A histidine sits on a beta strand of our target, a tail protein from an uncultured Caudovirales phage. It is a versatile residue to find on a surface, since its ring can donate a hydrogen bond, accept one, or lie against a nonpolar neighbor.

Here is the target: MSAATFHVDLRAAFRTRLATLAGLPAIAYEGKVADPKVGTPWISESMRPISSTVMATGLGGTISHVTMATLTLHYPSGAGTLTLETMAGLLMEHFRPGTVLAYESAGAVVTKVERTGLIQEPDWINGTVIVTLIGHTVN

And here is the starting design, a helical minibinder of 73 residues: DRELEEALERFERRVRGREDYRERVEAIKELFREIGDPRKVVQFLQIFEFISGQAPMSSENFVLYIRIFLRSN

The two are predicted to dock like this:
């Protein structure tokens, strides 16, 4: 049943697409232990289901699933912003709207990619790329 | 699933380089007619209309999303 595994497969689809971009810093995936070293860039990844909405009731029904995936870039403080901004731009292009993600039974389309402002911490300057995904299942 | 792949290849050729909404709708109808599943055409057209209002899709990604829909249903 594709609906039963949609969210598991969507997470895999996002990670599969992410892995095709070369040159990424180490990625700490949601739910796994992260051990970042000060001075070494890293990315934290998370995914949050936002809504599941019935689109149509005829012919078996269709559910539209909105999910937000976030990639938070953690770069060493004090070296300026160029490297972080460059990586954020590569990620936003890699996930530009219209990009299709697929794994097993799940498919989704990127509908929006956004960038947060930068947050300065003692050891890190951080920025987040937010990827909005829409996928569909049928009852 | 030689027949499905051939139908998808004809579909891809028909929509290659074409981003016009109505042309894509007609191509979808023909694809599902060829595969003998008119019930899924209504479901997919509803999905396509919704997505088209949210994001542009290249012909390549449009075909890919249809492949995923057919695989999942």
């Amino acid at each position: 049943m594709s609906a039963a595994t949609f969210h598991v497969d969507l997470r895999a689809a996002f990670r599969t697409r992410l892995a095709t971009l070369a040159g990424l810093p180490a990625i700490a995936y949601e739910g796994k232990v992260a051990d970042p070293k000060v001075g070494t860039p890293w990315i934290s990844e998370s995914m949050r289901p936002i809504s599941s909405t019935v689109m149509a009731t005829g012919l078996g029904g269709t559910i539209s699933h909105v999910t937000m995936a976030t990639l938070t870039l953690h770069y060493p403080s004090g070296a300026g912003t160029l490297t972080l901004e460059t990586m954020a731009g590569l990620l936003m292009e890699h996930f530009r709207p219209g990009t299709v993600l697929a794994y097993e039974s799940a498919g989704a389309v990127v509908t929006k990619v956004e960038r947060t402002g930068l947050i300065q911490e003692p050891d890190w300057i951080n920025g987040t790329v937010i990827v909005t995904l829409i996928g569909h299942t049928v009852n | 699933d030689r027949e499905l792949e051939e139908a998808l290849e004809r579909f891809e050729r028909r929509v290659r380089g074409r981003e016009d909404y109505r042309e894509r709708v007609e191509a979808i109808k023909e694809l599902f007619r060829e595969i003998g599943d008119p019930r899924k055409v209504v479901q997919f057209l509803q999905i396509f209309e919704f997505i088209s209002g949210q994001a542009p899709m290249s012909s390549e990604n449009f075909v890919l999303y249809i492949r995923i829909f057919l695989r999942s249903n």

Every structure and outcome here came from a prediction, with nothing measured at the bench. Each mutant was built on the running best, initially the starting design, and compared with it. Changes always refer to the binder.

## Mutant 1

We began with V42L/F50W in helix 3 and N61Q in helix 4. The starting design had no reliable placement on the target, so the old residues had no known partners. After these changes, the binder was predicted to hold on more loosely than the running best. All three side chains had grown, but the complex remained uncertain.

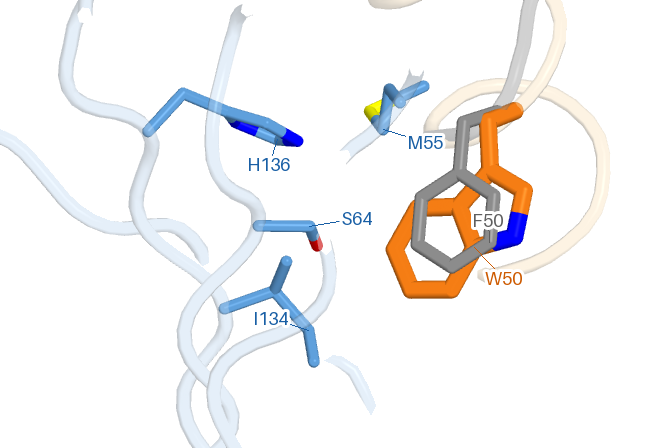
F50W near target M55, S64, I134 and H136, with the old side chain in gray, the new in orange and target residues in blue. Each close-up shows one of several predicted models, with close polar atoms joined by dashes; only those that persist from model to model count as bonds in the text.

## Mutant 2

Q46L/I51W/N61F put greasy or bulky side chains on the same two helices, again at positions without established contacts. With them in place, computed binding was weaker. Hydrophobic surface generally pays when it meets a matching patch, and no such match could be identified.

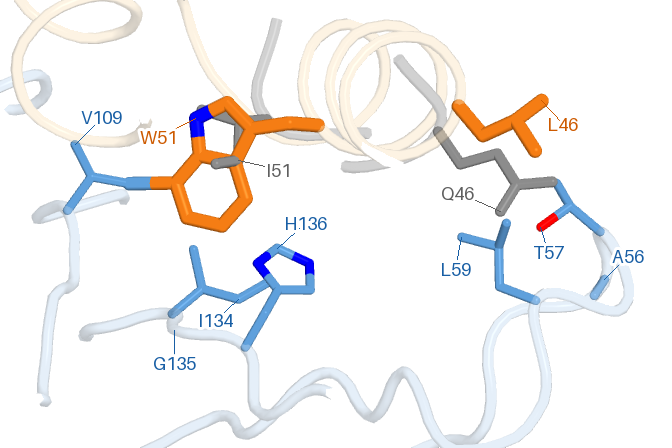
I51W and Q46L near target L59, V109, I134 and H136.

## Mutant 3

Q54R/A55D/Y65F added opposite charges where helix 3 runs into a loop and removed a hydroxyl from helix 4. What the originals touched was unknown. The prediction was that this mutant would bind worse, and it offered no trustworthy structure to say why.

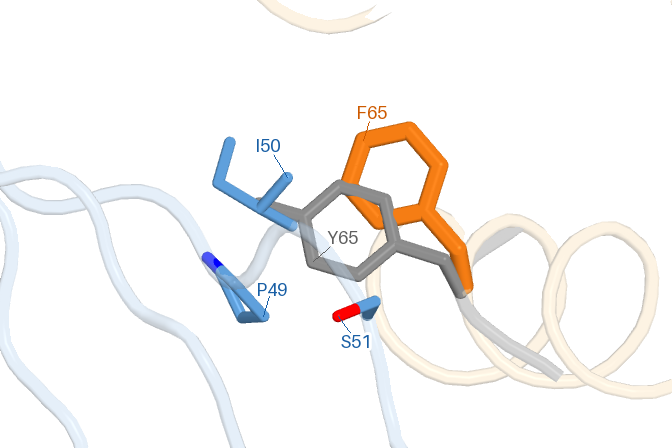
Y65F near target P49, I50 and S51, with the old binder overlaid on the new pose.

## Mutant 4

V42E/N61L/Y65M charged a position in helix 3 and removed polar groups from helix 4, all without known partners. As a variant of the running best, it was a weaker binder in the model. Its position on the target stayed unresolved.

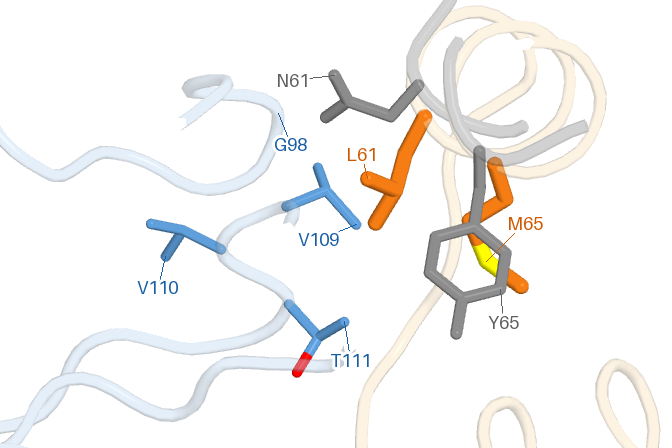
Y65M and N61L near target G98, V109, V110 and T111, with the old binder overlaid on the new pose.

## Mutant 5

A55S/L64F/S72K gave the loop a hydroxyl, and helix 4 a ring and a positive charge. The old contacts were undefined. After these changes, the predicted grip was looser, and no dependable interface appeared.

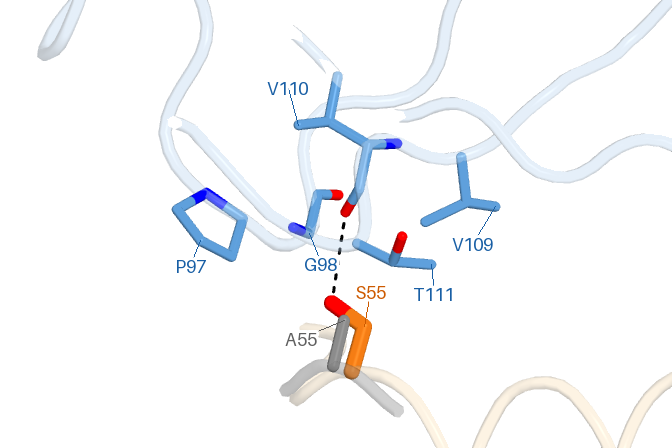
A55S near target P97, G98, V109, V110 and T111.

## Mutant 6

P56V/N61F/R71K replaced the loop proline and two helix 4 residues, none with assigned partners. With these in place, modelled binding was weaker. Losing proline may have loosened the loop, but without a credible pose that remained a guess.

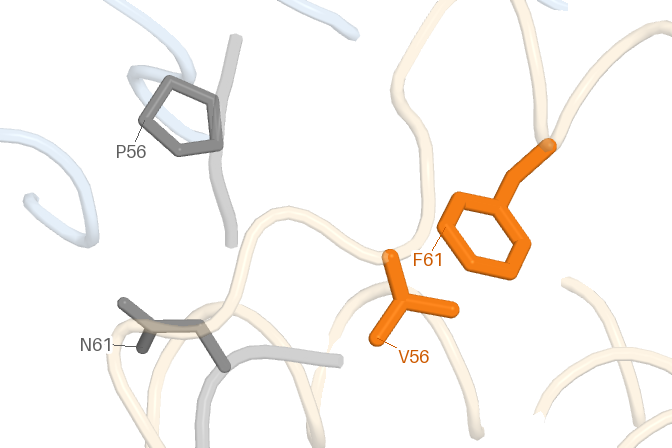
N61F and P56V, with the old binder overlaid on the new pose and no target residue near enough to draw.

## Mutant 7

Q43E/F50L/Y65I added an acid to helix 3 and traded two aromatic rings, their contacts unknown, for branched aliphatic chains. This mutant was expected to bind worse. It too lacked a settled placement.

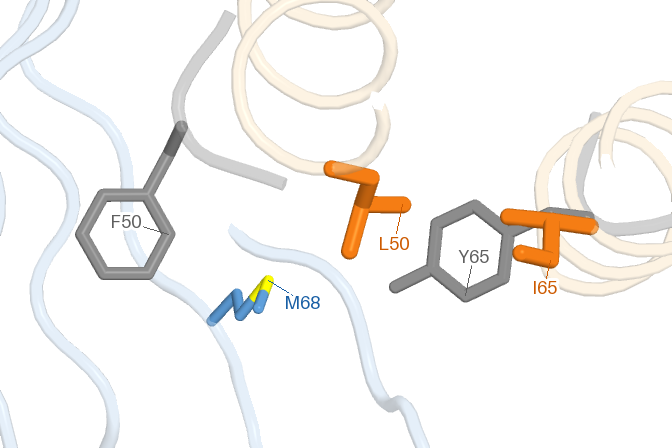
Y65I and F50L near target M68, with the old binder overlaid on the new pose.

## Mutant 8

I47W/A55S/P56A enlarged a helix 3 residue and altered two loop residues, none reliably located against the target. The variant was a weaker predicted binder, with no firm contacts to explain the loss.

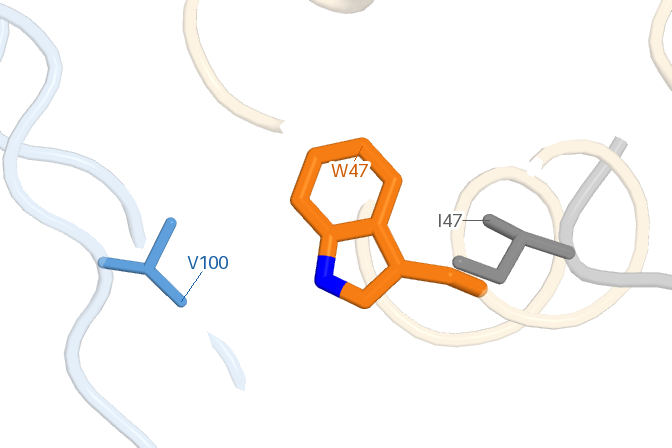
I47W near target V100, with the old binder overlaid on the new pose.

## Mutant 9

F50Y/Y65F/F69Y only added or removed hydroxyls, on rings in helices 3 and 4 whose partners were undetermined. Afterward, the binder was computed to hold on about as tightly as the running best. These conservative swaps left the pose in doubt and were not kept.

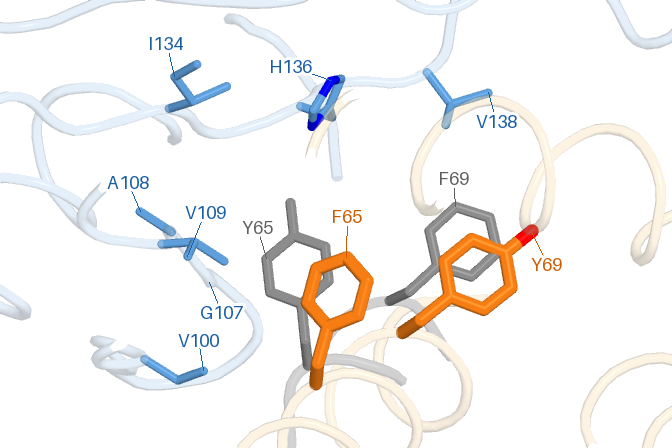
Y65F and F69Y near target V100, V109, H136 and V138.

## Mutant 10

F50S/P56H/Y65E put polar side chains in place of two aromatics and the loop proline, still without known contacts. With these in place, predicted binding was weaker. Again, no convincing complex formed.

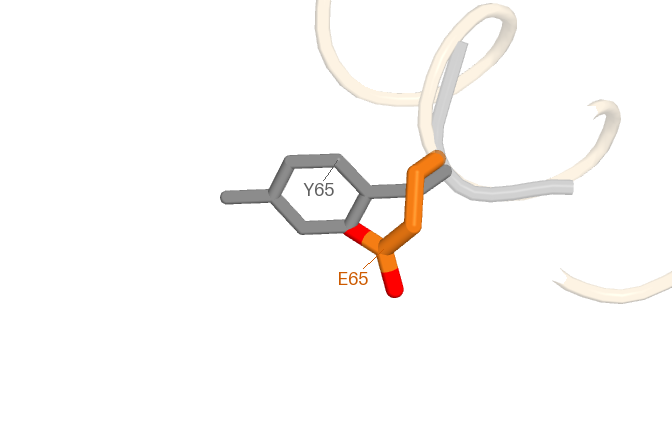
Y65E, with the old binder overlaid on the new pose and no target residue within drawing range.

## Mutant 11

Q43E/Q46E/I47F placed two acids and a ring along helix 3, where the old partners were unknown. This mutant was expected to bind about equally well. Its placement was no more dependable, and the starting design remained the running best.

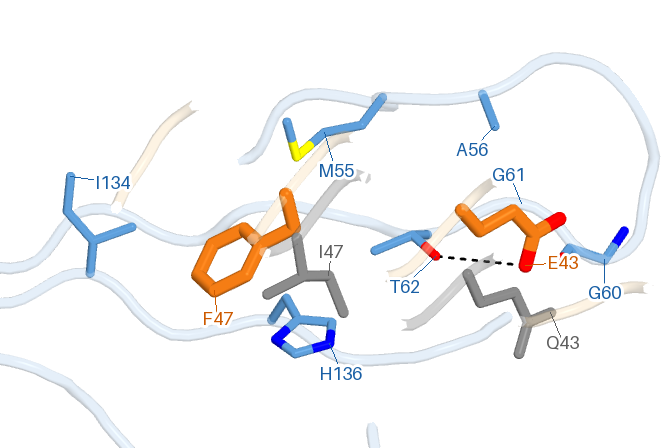
Q43E and I47F near target M55, T62, I134 and H136.

## Mutant 12

V15L/F50E lengthened a side chain in helix 1 and exchanged a helix 3 ring for an acid. Neither original had defined contacts. The variant was a far stronger predicted binder and became the running best.

Now we had an interface to read. Binder E50 hydrogen-bonded to target S64 and to the histidine, H136, while resting against target M55 and I134. L15 made no lasting contact with the target.

Glutamate plausibly suited this spot because its carboxylate could accept hydrogen bonds while its carbon stem met the nonpolar neighbors. Tryptophan, leucine, tyrosine and serine, each tried here alongside other changes, lacked that combination. Still, E50 was never tested alone, and L15 might have helped through the fold.

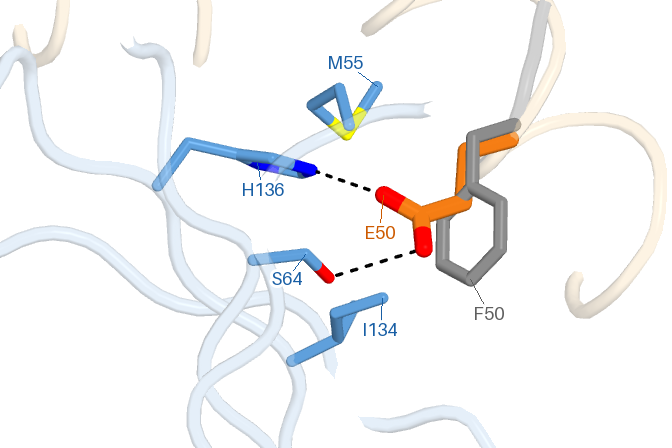
F50E with target M55, S64, I134 and H136.

## Mutant 13

Next came G53K/I68V/N73S. G53, in helix 3, had no consistent target partner. I68, in helix 4, lay against target A102 and G107, and the terminal N73 rested on target V138 and hydrogen-bonded to its backbone. After the changes, the binder was predicted to hold on more tightly, and all three were carried forward.

V68 lay against target A106 and G107, S73 only grazed target M1, and K53 stayed clear of the interface. Binder F69 lost its contact with target H136. These contacts did not explain the gain. Perhaps valine fitted the small target residues better, or lysine steadied the helix more than glycine had.

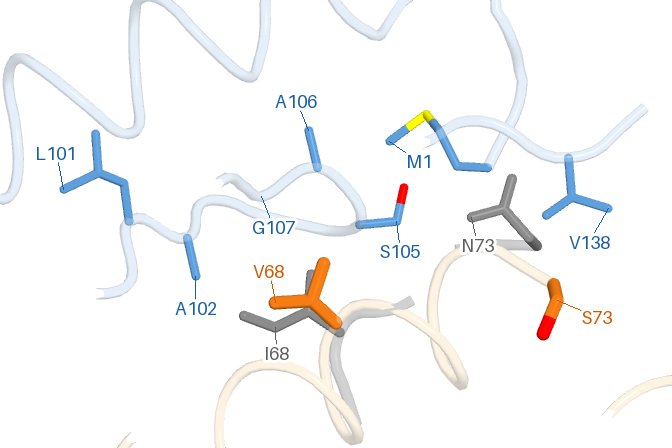
I68V and N73S with target M1, A102, A106, G107 and V138.

## Mutant 14

In R22E/I28A/A55V, the old helix 2 residues had no regular contact with the target, while A55, in the loop, touched target P97. With these changes in place, computed binding was weaker, so the running best stood.

V55 reached target T111 as well as P97, and binder F69 met target M1, but binder P56 left P97. E22 and A28 remained off the interface. Shrinking an isoleucine and reversing a charge may have unsettled the binder's own fold.

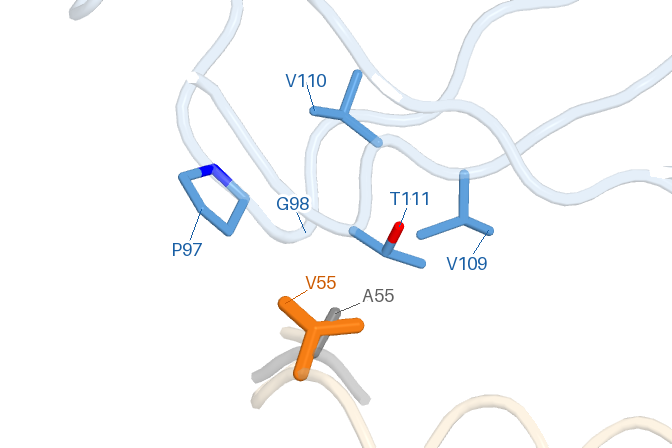
A55V with target P97, G98, V109, V110 and T111.

## Mutant 15

A55V/N61Y/S72R started from that same A55 contact with target P97. In helix 4, N61 hydrogen-bonded to the backbone of target G98 and touched V100. S72 shared a backbone hydrogen bond with target M1 and lay against M1 and S105. The prediction was that this mutant would bind worse, and it was dropped.

V55 covered target P97, G98 and T111, while binder P56 again left P97 and binder L64 gained target A102. Y61 hydrogen-bonded to target R17 and rested on T99 and V100, giving up the G98 bond. R72 bonded to the backbones of target M1 and V138 but lost S105. The larger residues found new partners, yet possibly disturbed the close fit that asparagine and serine had allowed.

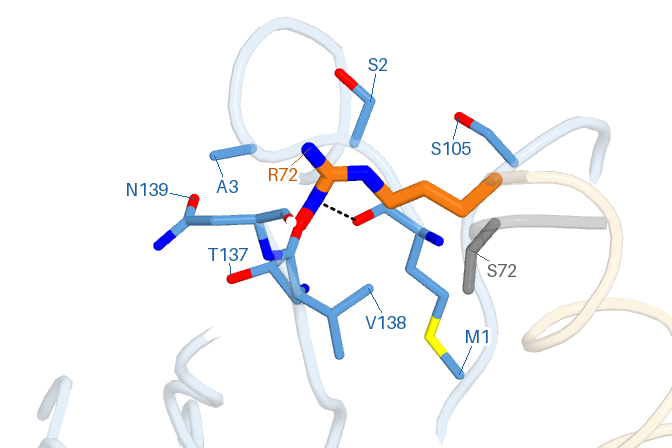
S72R with target M1, S105 and V138.

## Mutant 16

F48Y/A55V/M57L involved F48, in helix 3 and without a stable target contact, and two loop residues, A55 on target P97 and M57 on target V109. As a variant of the running best, it was a stronger predicted binder and took its place.

V55 again spanned target P97, G98 and T111, and binder P56 again left P97. L57 settled on target G98 instead of V109, while Y48 stayed off the interface. Valine and leucine may together have fitted this patch more snugly. Since A55V also appeared in two mutants with weaker predicted binding, its companions evidently mattered, and no single change could take the credit.

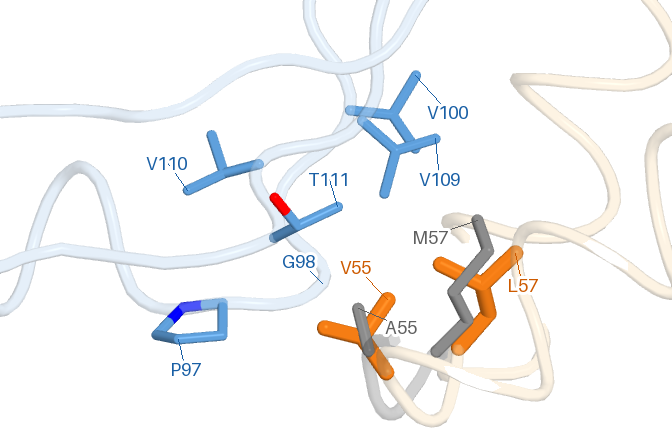
A55V and M57L with target P97, G98, V109 and T111.

## What the target wants

That last mutant was the overall best, carrying V15L/F48Y/F50E/G53K/A55V/M57L/I68V/N73S. It had a confidently modelled interface and was predicted to bind far better than the start.

Here is its sequence: DRELEEALERFERRLRGREDYRERVEAIKELFREIGDPRKVVQFLQIYEEISKQVPLSSENFVLYIRVFLRSS

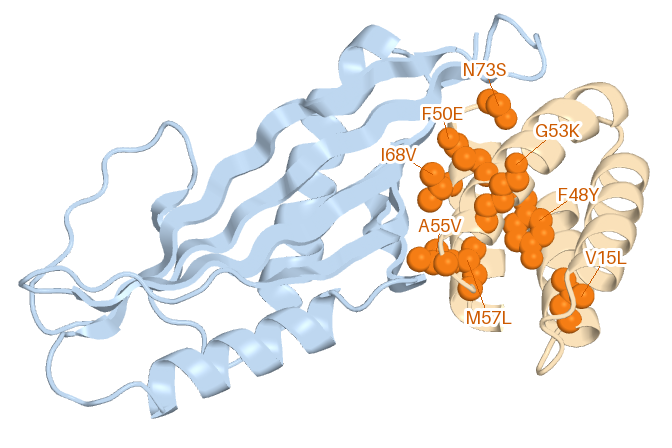
The whole final complex, with the target pale blue, the binder pale orange and side chains that differ from the start as orange spheres.

The predictions favored a binder that paired hydrogen bonds to target H136 with nonpolar packing around it. At binder position 50, that meant glutamate, reaching both S64 and H136. At position 65, tyrosine also bonded to H136 while covering target V100 and G107 through V109. Binder I47 and I51 flanked the histidine, and V42 and Q43 extended the contact to target L59 and V138.

Around target P97, G98 and T111, the favored loop had medium-sized aliphatic residues, V55 and L57, with binder Q54 alongside. In helix 4, the preferred design kept compact polar residues, N61 and S72, to meet the target's backbone at G98 and M1. Binder L64 covered target V100, V68 fitted against A106 and G107, and R71 bonded to the backbone of E104.

The cautions are tentative, because changes always came in groups. The predictions argued against a hydrophobic residue at position 50, enlarging positions 61 and 72 together, and altering helix 2 merely because it missed the target. Nor did they reward extra contacts as such, so favor side chains whose size and bonding groups match the patch in front of them.